# Fitting an antibody to a RovC-like DNA-binding domain

How does an antibody hold a surface where acidic side chains lie among aromatic rings, next to a loop of exposed backbone? Burying such polar groups costs them their water, so each needs a well-placed partner. The target is a T6SS transcription factor RovC-like DNA-binding domain-containing protein from Alphaproteobacteria.

Target: MGQAIQAFLDKPPPGDTLTSYDREHMKLYMRLLDAERDGADWREAVRVLFGLDPDRDPVQCRSIHDAHLARAHWMTEQGYRDLVRESQRKG

Starting antibody Fv: VH: EVQLVQSGAEVKKPGASVKVSCKASGYTFTHFSLYWVRQAPGQGLEWIGEILPSSGDTNFNEKFKSRATLTVDTSTSTAYLELSSLRSEDTAVYYCARAQSSGYWGQGTLVTVSS VL: DIQMTQSPSSLSASVGDRVTITCKASQNIDEALAWFQQKPGKAPKGLIRSADILLSGVPSRFSGSGSGTDFTLTISSLQPEDFATYYCQQQDGYPFTFGQGTKVEIK

Co-folded model of the target and the binder:
Amino acid sequence: MGQAIQAFLDKPPPGDTLTSYDREHMKLYMRLLDAERDGADWREAVRVLFGLDPDRDPVQCRSIHDAHLARAHWMTEQGYRDLVRESQRKG
Amino acid sequence: EVQLVQSGAEVKKPGASVKVSCKASGYTFTHFSLYWVRQAPGQGLEWIGEILPSSGDTNFNEKFKSRATLTVDTSTSTAYLELSSLRSEDTAVYYCARAQSSGYWGQGTLVTVSS
Amino acid sequence: DIQMTQSPSSLSASVGDRVTITCKASQNIDEALAWFQQKPGKAPKGLIRSADILLSGVPSRFSGSGSGTDFTLTISSLQPEDFATYYCQQQDGYPFTFGQGTKVEIK
């Protein structure tokens, strides 16, 4: 668990477009999806992945967690394909 | 397949409220936001606001924030737009759409506000 | 709010023509632009996301281009079923504003 907590926004930039924020937070998205798949409680995920205390501000913590998890699901439907497409154009 | 099915047309008097429903199917309802758009007769599209079903979080166009309420019922996979203090200029077709996936829209709900 | 301006407001063209519609944003929105088609009495239908990415099931005669503030939708060979109104929408920031629309009429 000795990794630094990456800086994050309250919500990822919205929309149907891959953003620089998405590229910078791919590991966060992947870990959120892994936590969901494993049935982890959202409170534990927010402590571990965002370094936040859900007992102090549960509404804000839930908001940040859920917004990023929703963006992670968009990444699996669309954003990953865009990322692969970009690397193939450069390669 | 993703489907968004909206409630039927409404006729309301000025000052009343209307509640339009949008039932989602074909995807995990809590994974994506839904947003609402309206279109007055002969006019363009106007974005109202959105809601993320898992948290209940909303974002609004400031024009509507004081009169619009967005809610969800996750047990029925249904989103609701309630618009209060209706005026004749609120006459429009109201659409729901799945955010971040530009291709999924409800069929629209005509709301007519007349005396 | 980010203002989106489309031009032309309307146009008439013949089947087979190349049609170009433009959309200008009041500030840089990178590639966060979508295009929609709407036929009378129907909900809008998504065509393009991220400025140039076709949605599934959209005919290849539709294409998009642009970045920053200036964007273009092109129909390479207009078909009778392309009679519709076309809207751009920015998705860079709330509220997600639409252009005023461009009505395409078939001669």

All structures, and all verdicts on whether binding rises, falls or holds, are computed rather than measured. Numbering is sequential along each chain. Antibody residues are marked VH or VL; unmarked residues are the target's. Each round alters the template, the best design so far.

## CDR-H3 beside Trp74

Problem 1. VH Gln100 packs against Gly15 and Trp74 and makes a backbone hydrogen bond with Trp74. Would VH Gln100→Gly be a gain or a loss for predicted binding?

Solution. A gain, and this variant becomes the template. The packing goes but the hydrogen bond stays, suggesting that the side chain costs more in crowding or desolvation than it repays.

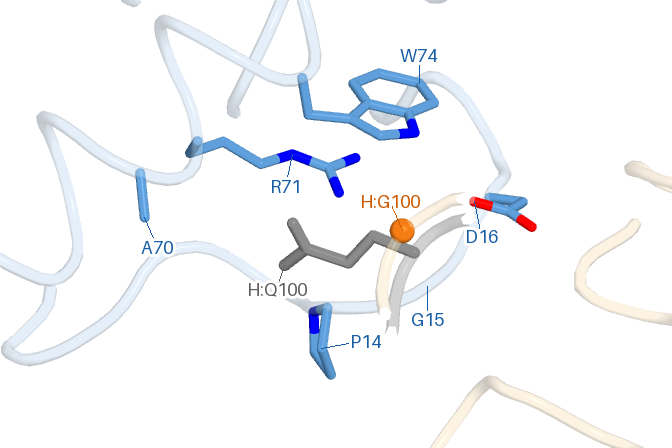
VH Gln100→Gly near Gly15 and Trp74, with the old side chain gray, the new residue orange and target residues blue. The close-ups each come from a single predicted structure, whose polar contacts are dashed; the text goes by what most predictions agree on, which may be fewer bonds.

## CDR-H2 at Asp66, and other contacts

Problem 2. VH Ser55 lies against Asp66, with a backbone hydrogen bond between them, while VL Phe96 rests on Pro14. What do VH Ser55→Val and VL Phe96→Val do to predicted affinity?

Solution. They lower it sharply. VH Val55 touches Arg62 instead, and VL Val96 has no lasting contact. VH Leu52 shifts from Ala70 to Ala67, VH Ser54 loses its bond with Arg62, and VL Ala32 meets Thr17. Either change could be responsible.

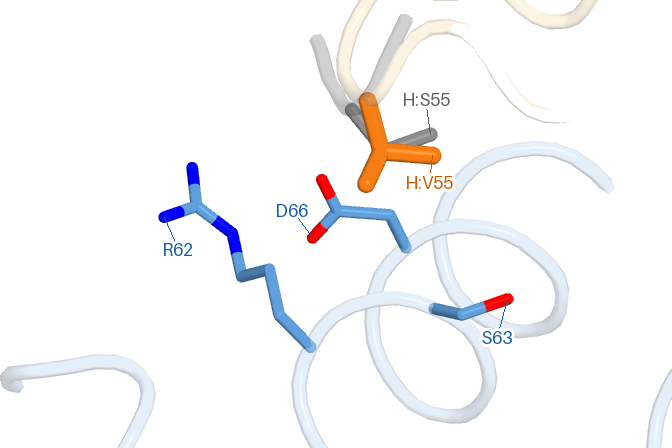
VH Ser55→Val near Arg62, Ser63 and Asp66.

Problem 3. Categorise VH Ser55→Leu, alone at that Asp66 contact: is it expected to be affinity-enhancing, affinity-reducing or affinity-neutral?

Solution. Strongly affinity-reducing in the model, which finds no reliable binding position. A bulky hydrocarbon probably crowds the carboxylate and cuts it off from water.

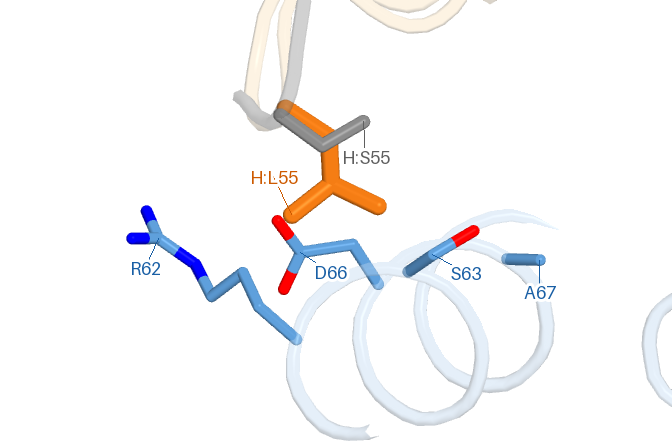
VH Ser55→Leu near Ser63 and Asp66, overlaid on the template's pose.

Problem 4. VH Leu52 packs against Asp66 and Ala70, near VH Ser55 on Asp66. Do VH Leu52→Gln and VH Ser55→Glu compromise predicted binding?

Solution. Yes, severely, leaving the docking uncertain. Glutamate may repel Asp66 and glutamine may weaken the nonpolar packing, but their effects cannot be separated.

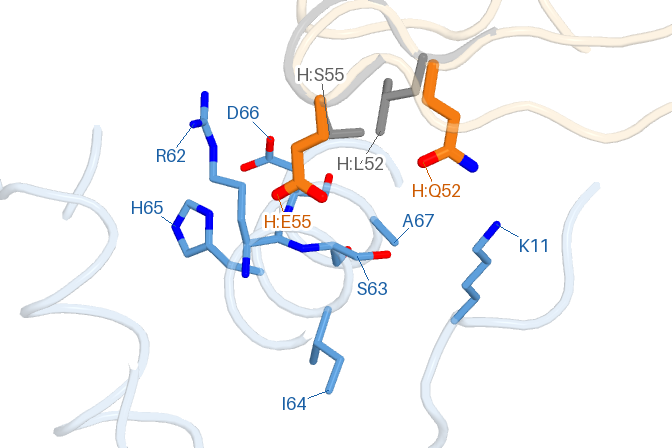
VH Leu52→Gln and VH Ser55→Glu near Asp66 and Ala67, overlaid on the template's pose.

## Around Trp74 and the Asp16 loop

Problem 5. VH Phe32 packs against His73, Trp74 and Glu77, and VL Ile53 against Arg85. Is a variant with VH Phe32→Tyr and VL Ile53→Thr predicted to outperform the template?

Solution. No, it underperforms badly. The tyrosine hydrogen-bonds to Glu77 and still touches His73 but leaves Trp74; the threonine hydrogen-bonds to Arg85. Together, the new bonds apparently fail to repay the lost packing.

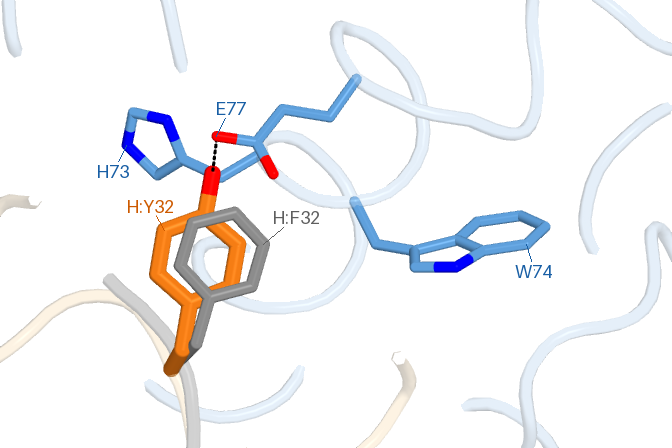
VH Phe32→Tyr near His73, Trp74 and Glu77.

Problem 6. VH Gly100 makes a backbone hydrogen bond with Trp74. Would VH Gly100→Trp be a gain or a loss for modelled binding?

Solution. A large loss, with no dependable arrangement of the complex. Glycine beats both glutamine and tryptophan, so space here is probably tight.

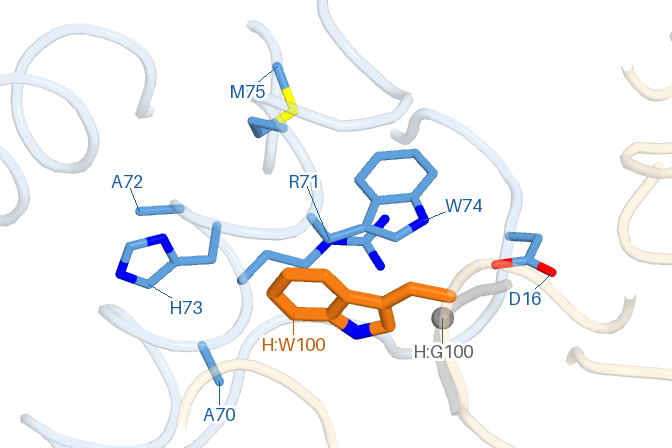
VH Gly100→Trp near Ala70 and Trp74, overlaid on the template's pose.

Problem 7. VL Glu31 has a backbone hydrogen bond with Thr17. The framework residue VL Arg49 packs against and hydrogen-bonds to Asp16 (at its backbone) and Gln78, and forms a salt bridge with Asp82, close to the like-charged Arg85. What do VL Glu31→Tyr and VL Arg49→Lys do to predicted affinity?

Solution. They lower it greatly, and the pose becomes doubtful. Lysine keeps the charge but may not reach as many partners as arginine's forked tip. The tyrosine could also contribute.

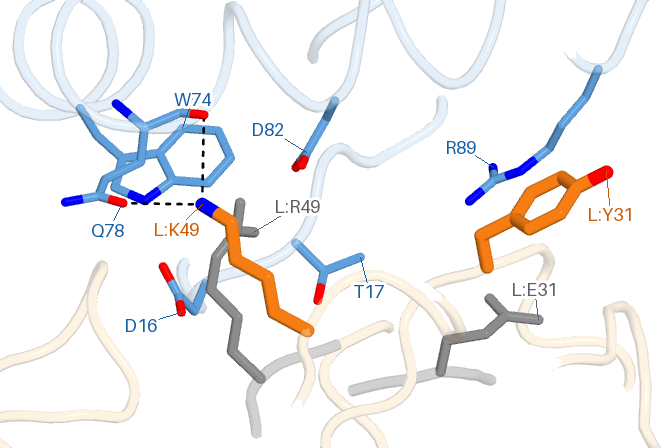
VL Arg49→Lys and VL Glu31→Tyr near Asp16, Thr17, Gln78 and Asp82.

Problem 8. VL Ser50 sits against Thr17. How should the expected effect of VL Ser50→Asn on affinity be categorised?

Solution. As affinity-reducing in the model. Asparagine keeps the packing and adds a hydrogen bond to Thr17, which VL Ala32 now also packs against. These contacts do not explain the decline.

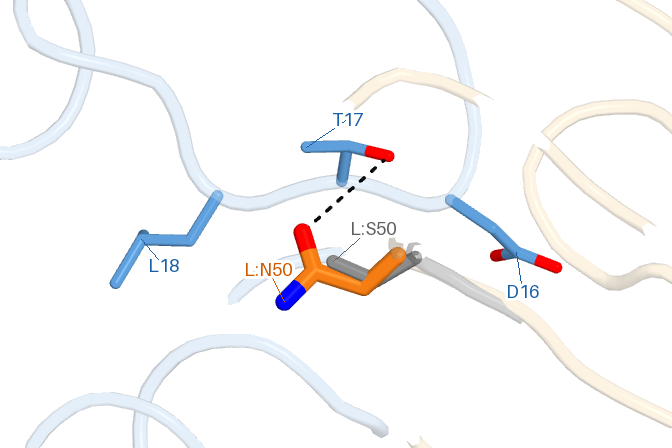
VL Ser50→Asn near Asp16 and Thr17.

Problem 9. VH Ser102 hydrogen-bonds to Asp16 through both backbone and side chain. Does VH Ser102→Asn compromise predicted binding?

Solution. Yes. Asparagine only grazes Asp16, and although VH Gly100 gains a backbone bond there, VH Phe32 slips off Trp74. The short hydroxyl side chain seems to fit where a longer amide cannot.

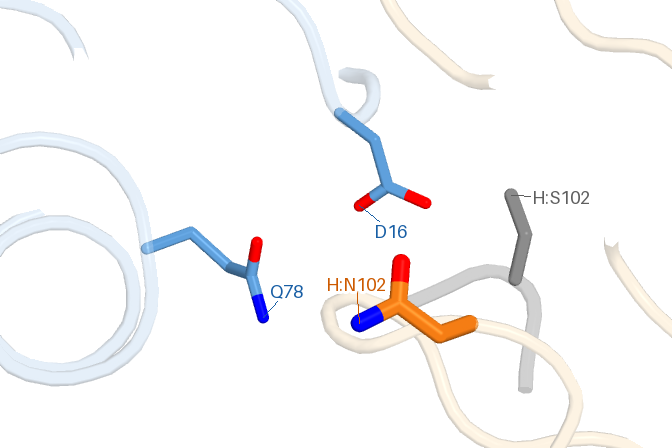
VH Ser102→Asn near Asp16 and Gln78.

## Polar contacts across both chains

Problem 10. VH Ser55 packs against Asp66 and has a backbone bond with it; VH Ser101 has one with Asp16. Is a variant with VH Ser55→Gly and VH Ser101→Gly predicted to outperform the template?

Solution. No, it underperforms. Both bonds survive, but the packing at VH position 55 disappears. That loss, or extra flexibility in either loop, may be the cost.

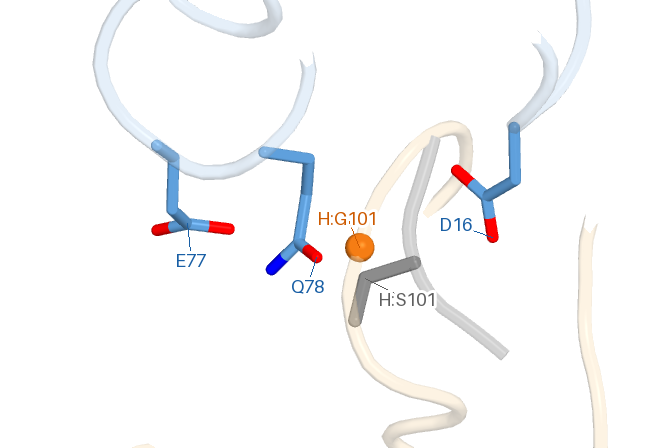
VH Ser101→Gly near Asp16, Glu77 and Gln78.

Problem 11. VH Asp57 hydrogen-bonds to Ser63. Would VH Asp57→Asn be a gain or a loss for computed binding?

Solution. A large loss, and the antibody can no longer be placed reliably. Since the shape hardly differs, the charge probably matters, perhaps to accept a stronger hydrogen bond or to complement nearby Lys11.

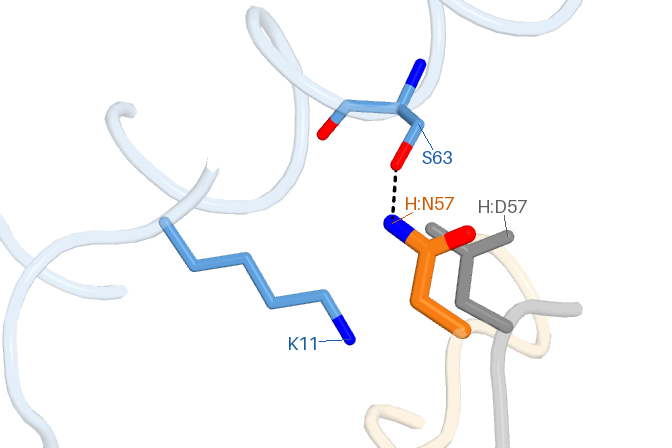
VH Asp57→Asn near Lys11 and Ser63.

Problem 12. VL Arg49 links Asp16, Gln78 and Asp82. What does VL Arg49→Tyr do to predicted affinity?

Solution. It lowers it steeply, with no convincing pose. Tyrosine cannot form the salt bridge, and lysine also fares badly in round 7, albeit with a second change. Both charge and hydrogen-bonding geometry may be needed.

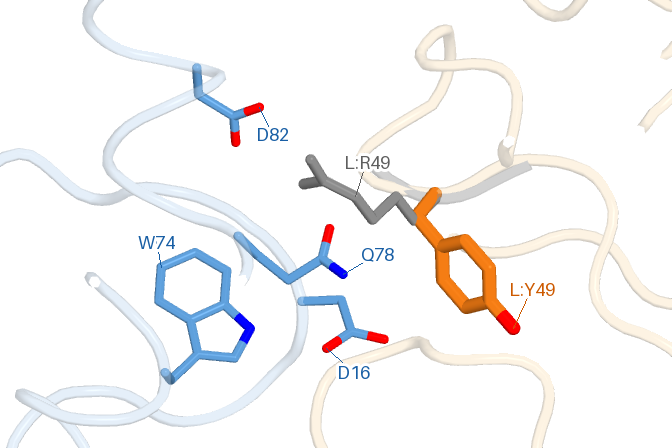
VL Arg49→Tyr near Asp16, Gln78 and Asp82, overlaid on the template's pose.

Problem 13. Returning to the contact with Thr17, how should the expected effect of VL Ser50→Val on affinity be categorised?

Solution. As strongly affinity-reducing in the model, with the binding mode unresolved. Asparagine and valine are both larger than serine, and the branched, nonpolar one does worse, suggesting a cramped, polar spot.

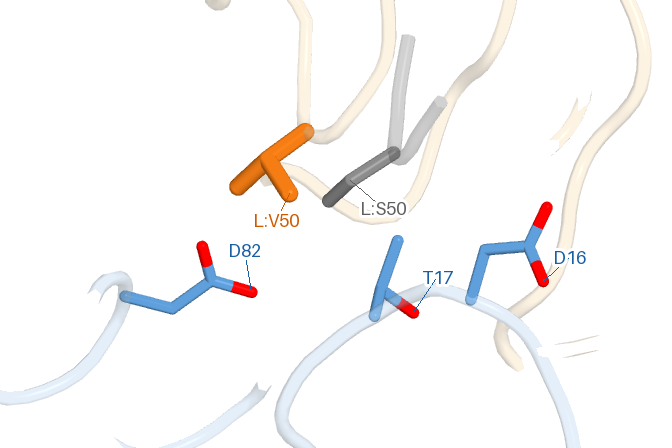
VL Ser50→Val near Asp16, Thr17 and Asp82.

## CDR-H2, the light-chain loops and CDR-H3

Problem 14. Neither VH Gly56 nor VL Asp92 keeps steady contact with the target. Do VH Gly56→Leu and VL Asp92→Tyr compromise predicted binding?

Solution. No, they improve it, and both enter the template. Neither new residue makes lasting contact, so the contacts offer no explanation. Altered loop shape or reduced negative charge might help, but neither change can be credited alone.

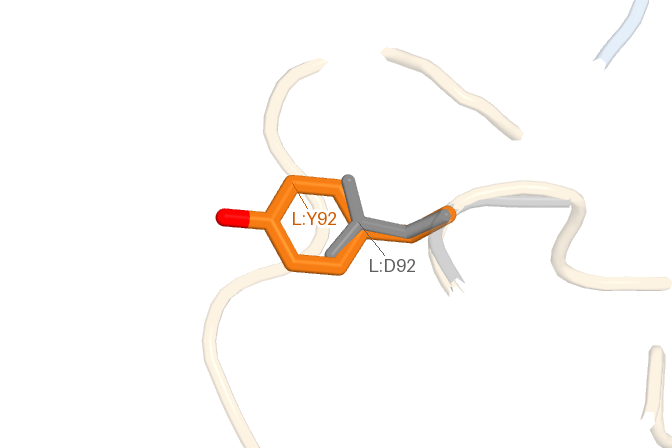
VL Asp92→Tyr, with no target residue close enough to be drawn.

Problem 15. VH Ser55 still rests on Asp66, while VL Ala32 just brushes Thr17. Is a variant with VH Ser55→Arg and VL Ala32→Asn predicted to outperform the template?

Solution. No, it falls far short and yields no trustworthy pose. Arginine's charge complements Asp66, but its bulk may be unwelcome, as leucine's appears to be. The asparagine may share the blame.

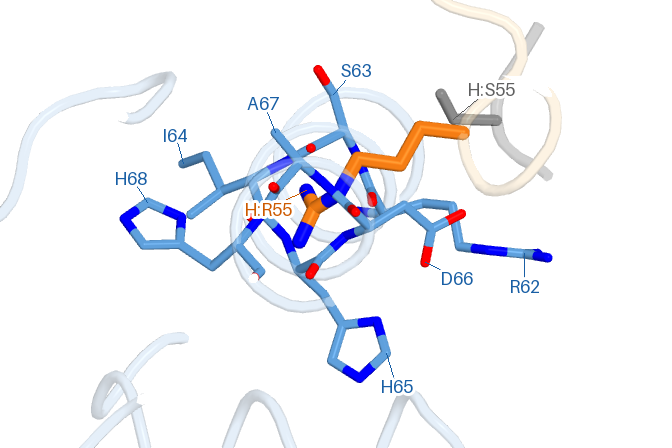
VH Ser55→Arg near Arg62 and Asp66, overlaid on the template's pose.

Problem 16. VH Arg98 forms a salt bridge with Glu77. Would VH Arg98→Asn be a gain or a loss for predicted binding?

Solution. A large loss, leaving the antibody's placement in doubt. Short, neutral asparagine presumably leaves Glu77 without its charged partner.

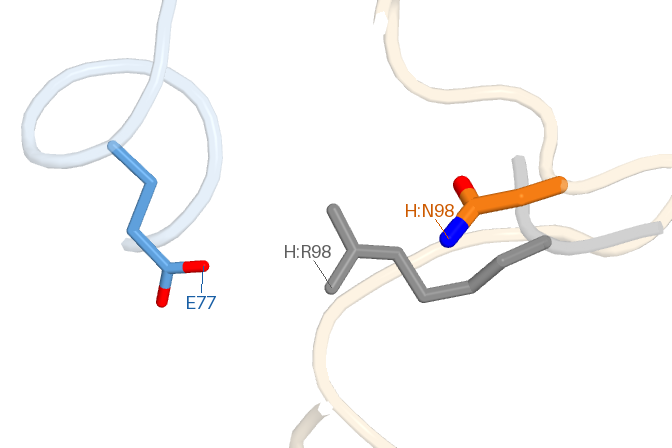
VH Arg98→Asn near Glu77.

## The whole interface

The best design comes from round 14 and carries VH Gln100→Gly, VH Gly56→Leu and VL Asp92→Tyr. It is predicted to bind far better than the starting antibody, with a confidently modelled interface.

Final design: VH: EVQLVQSGAEVKKPGASVKVSCKASGYTFTHFSLYWVRQAPGQGLEWIGEILPSSLDTNFNEKFKSRATLTVDTSTSTAYLELSSLRSEDTAVYYCARAGSSGYWGQGTLVTVSS VL: DIQMTQSPSSLSASVGDRVTITCKASQNIDEALAWFQQKPGKAPKGLIRSADILLSGVPSRFSGSGSGTDFTLTISSLQPEDFATYYCQQQYGYPFTFGQGTKVEIK

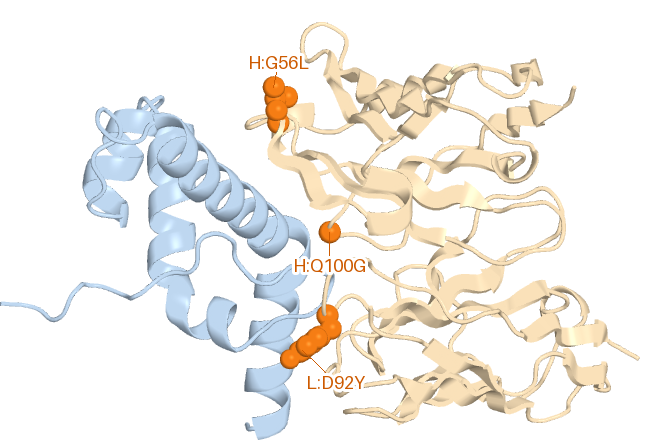
The final complex, with the target pale blue, the antibody pale orange and side chains that differ from the start as orange spheres.

The predictions favor charged anchors: VH Arg98 for Glu77, VL Arg49 for Asp16, Gln78 and Asp82, and VH Asp57 for Ser63. Between them they favor small residues: glycine at VH 100 beside Trp74, and serines at VH 55 against Asp66, VH 102 against Asp16 and VL 50 against Thr17.

The favored design also keeps nonpolar packing from VH Phe32 on His73 and Trp74, VH Leu52 on Ala70 and VL Phe96 on Pro14, though these are tested only in paired changes. VH Leu56 and VL Tyr92 are favored as a pair, without steady contact.

The predictions argue against neutralising the anchors, enlarging the small residues, or assuming that an extra hydrogen bond makes a better design.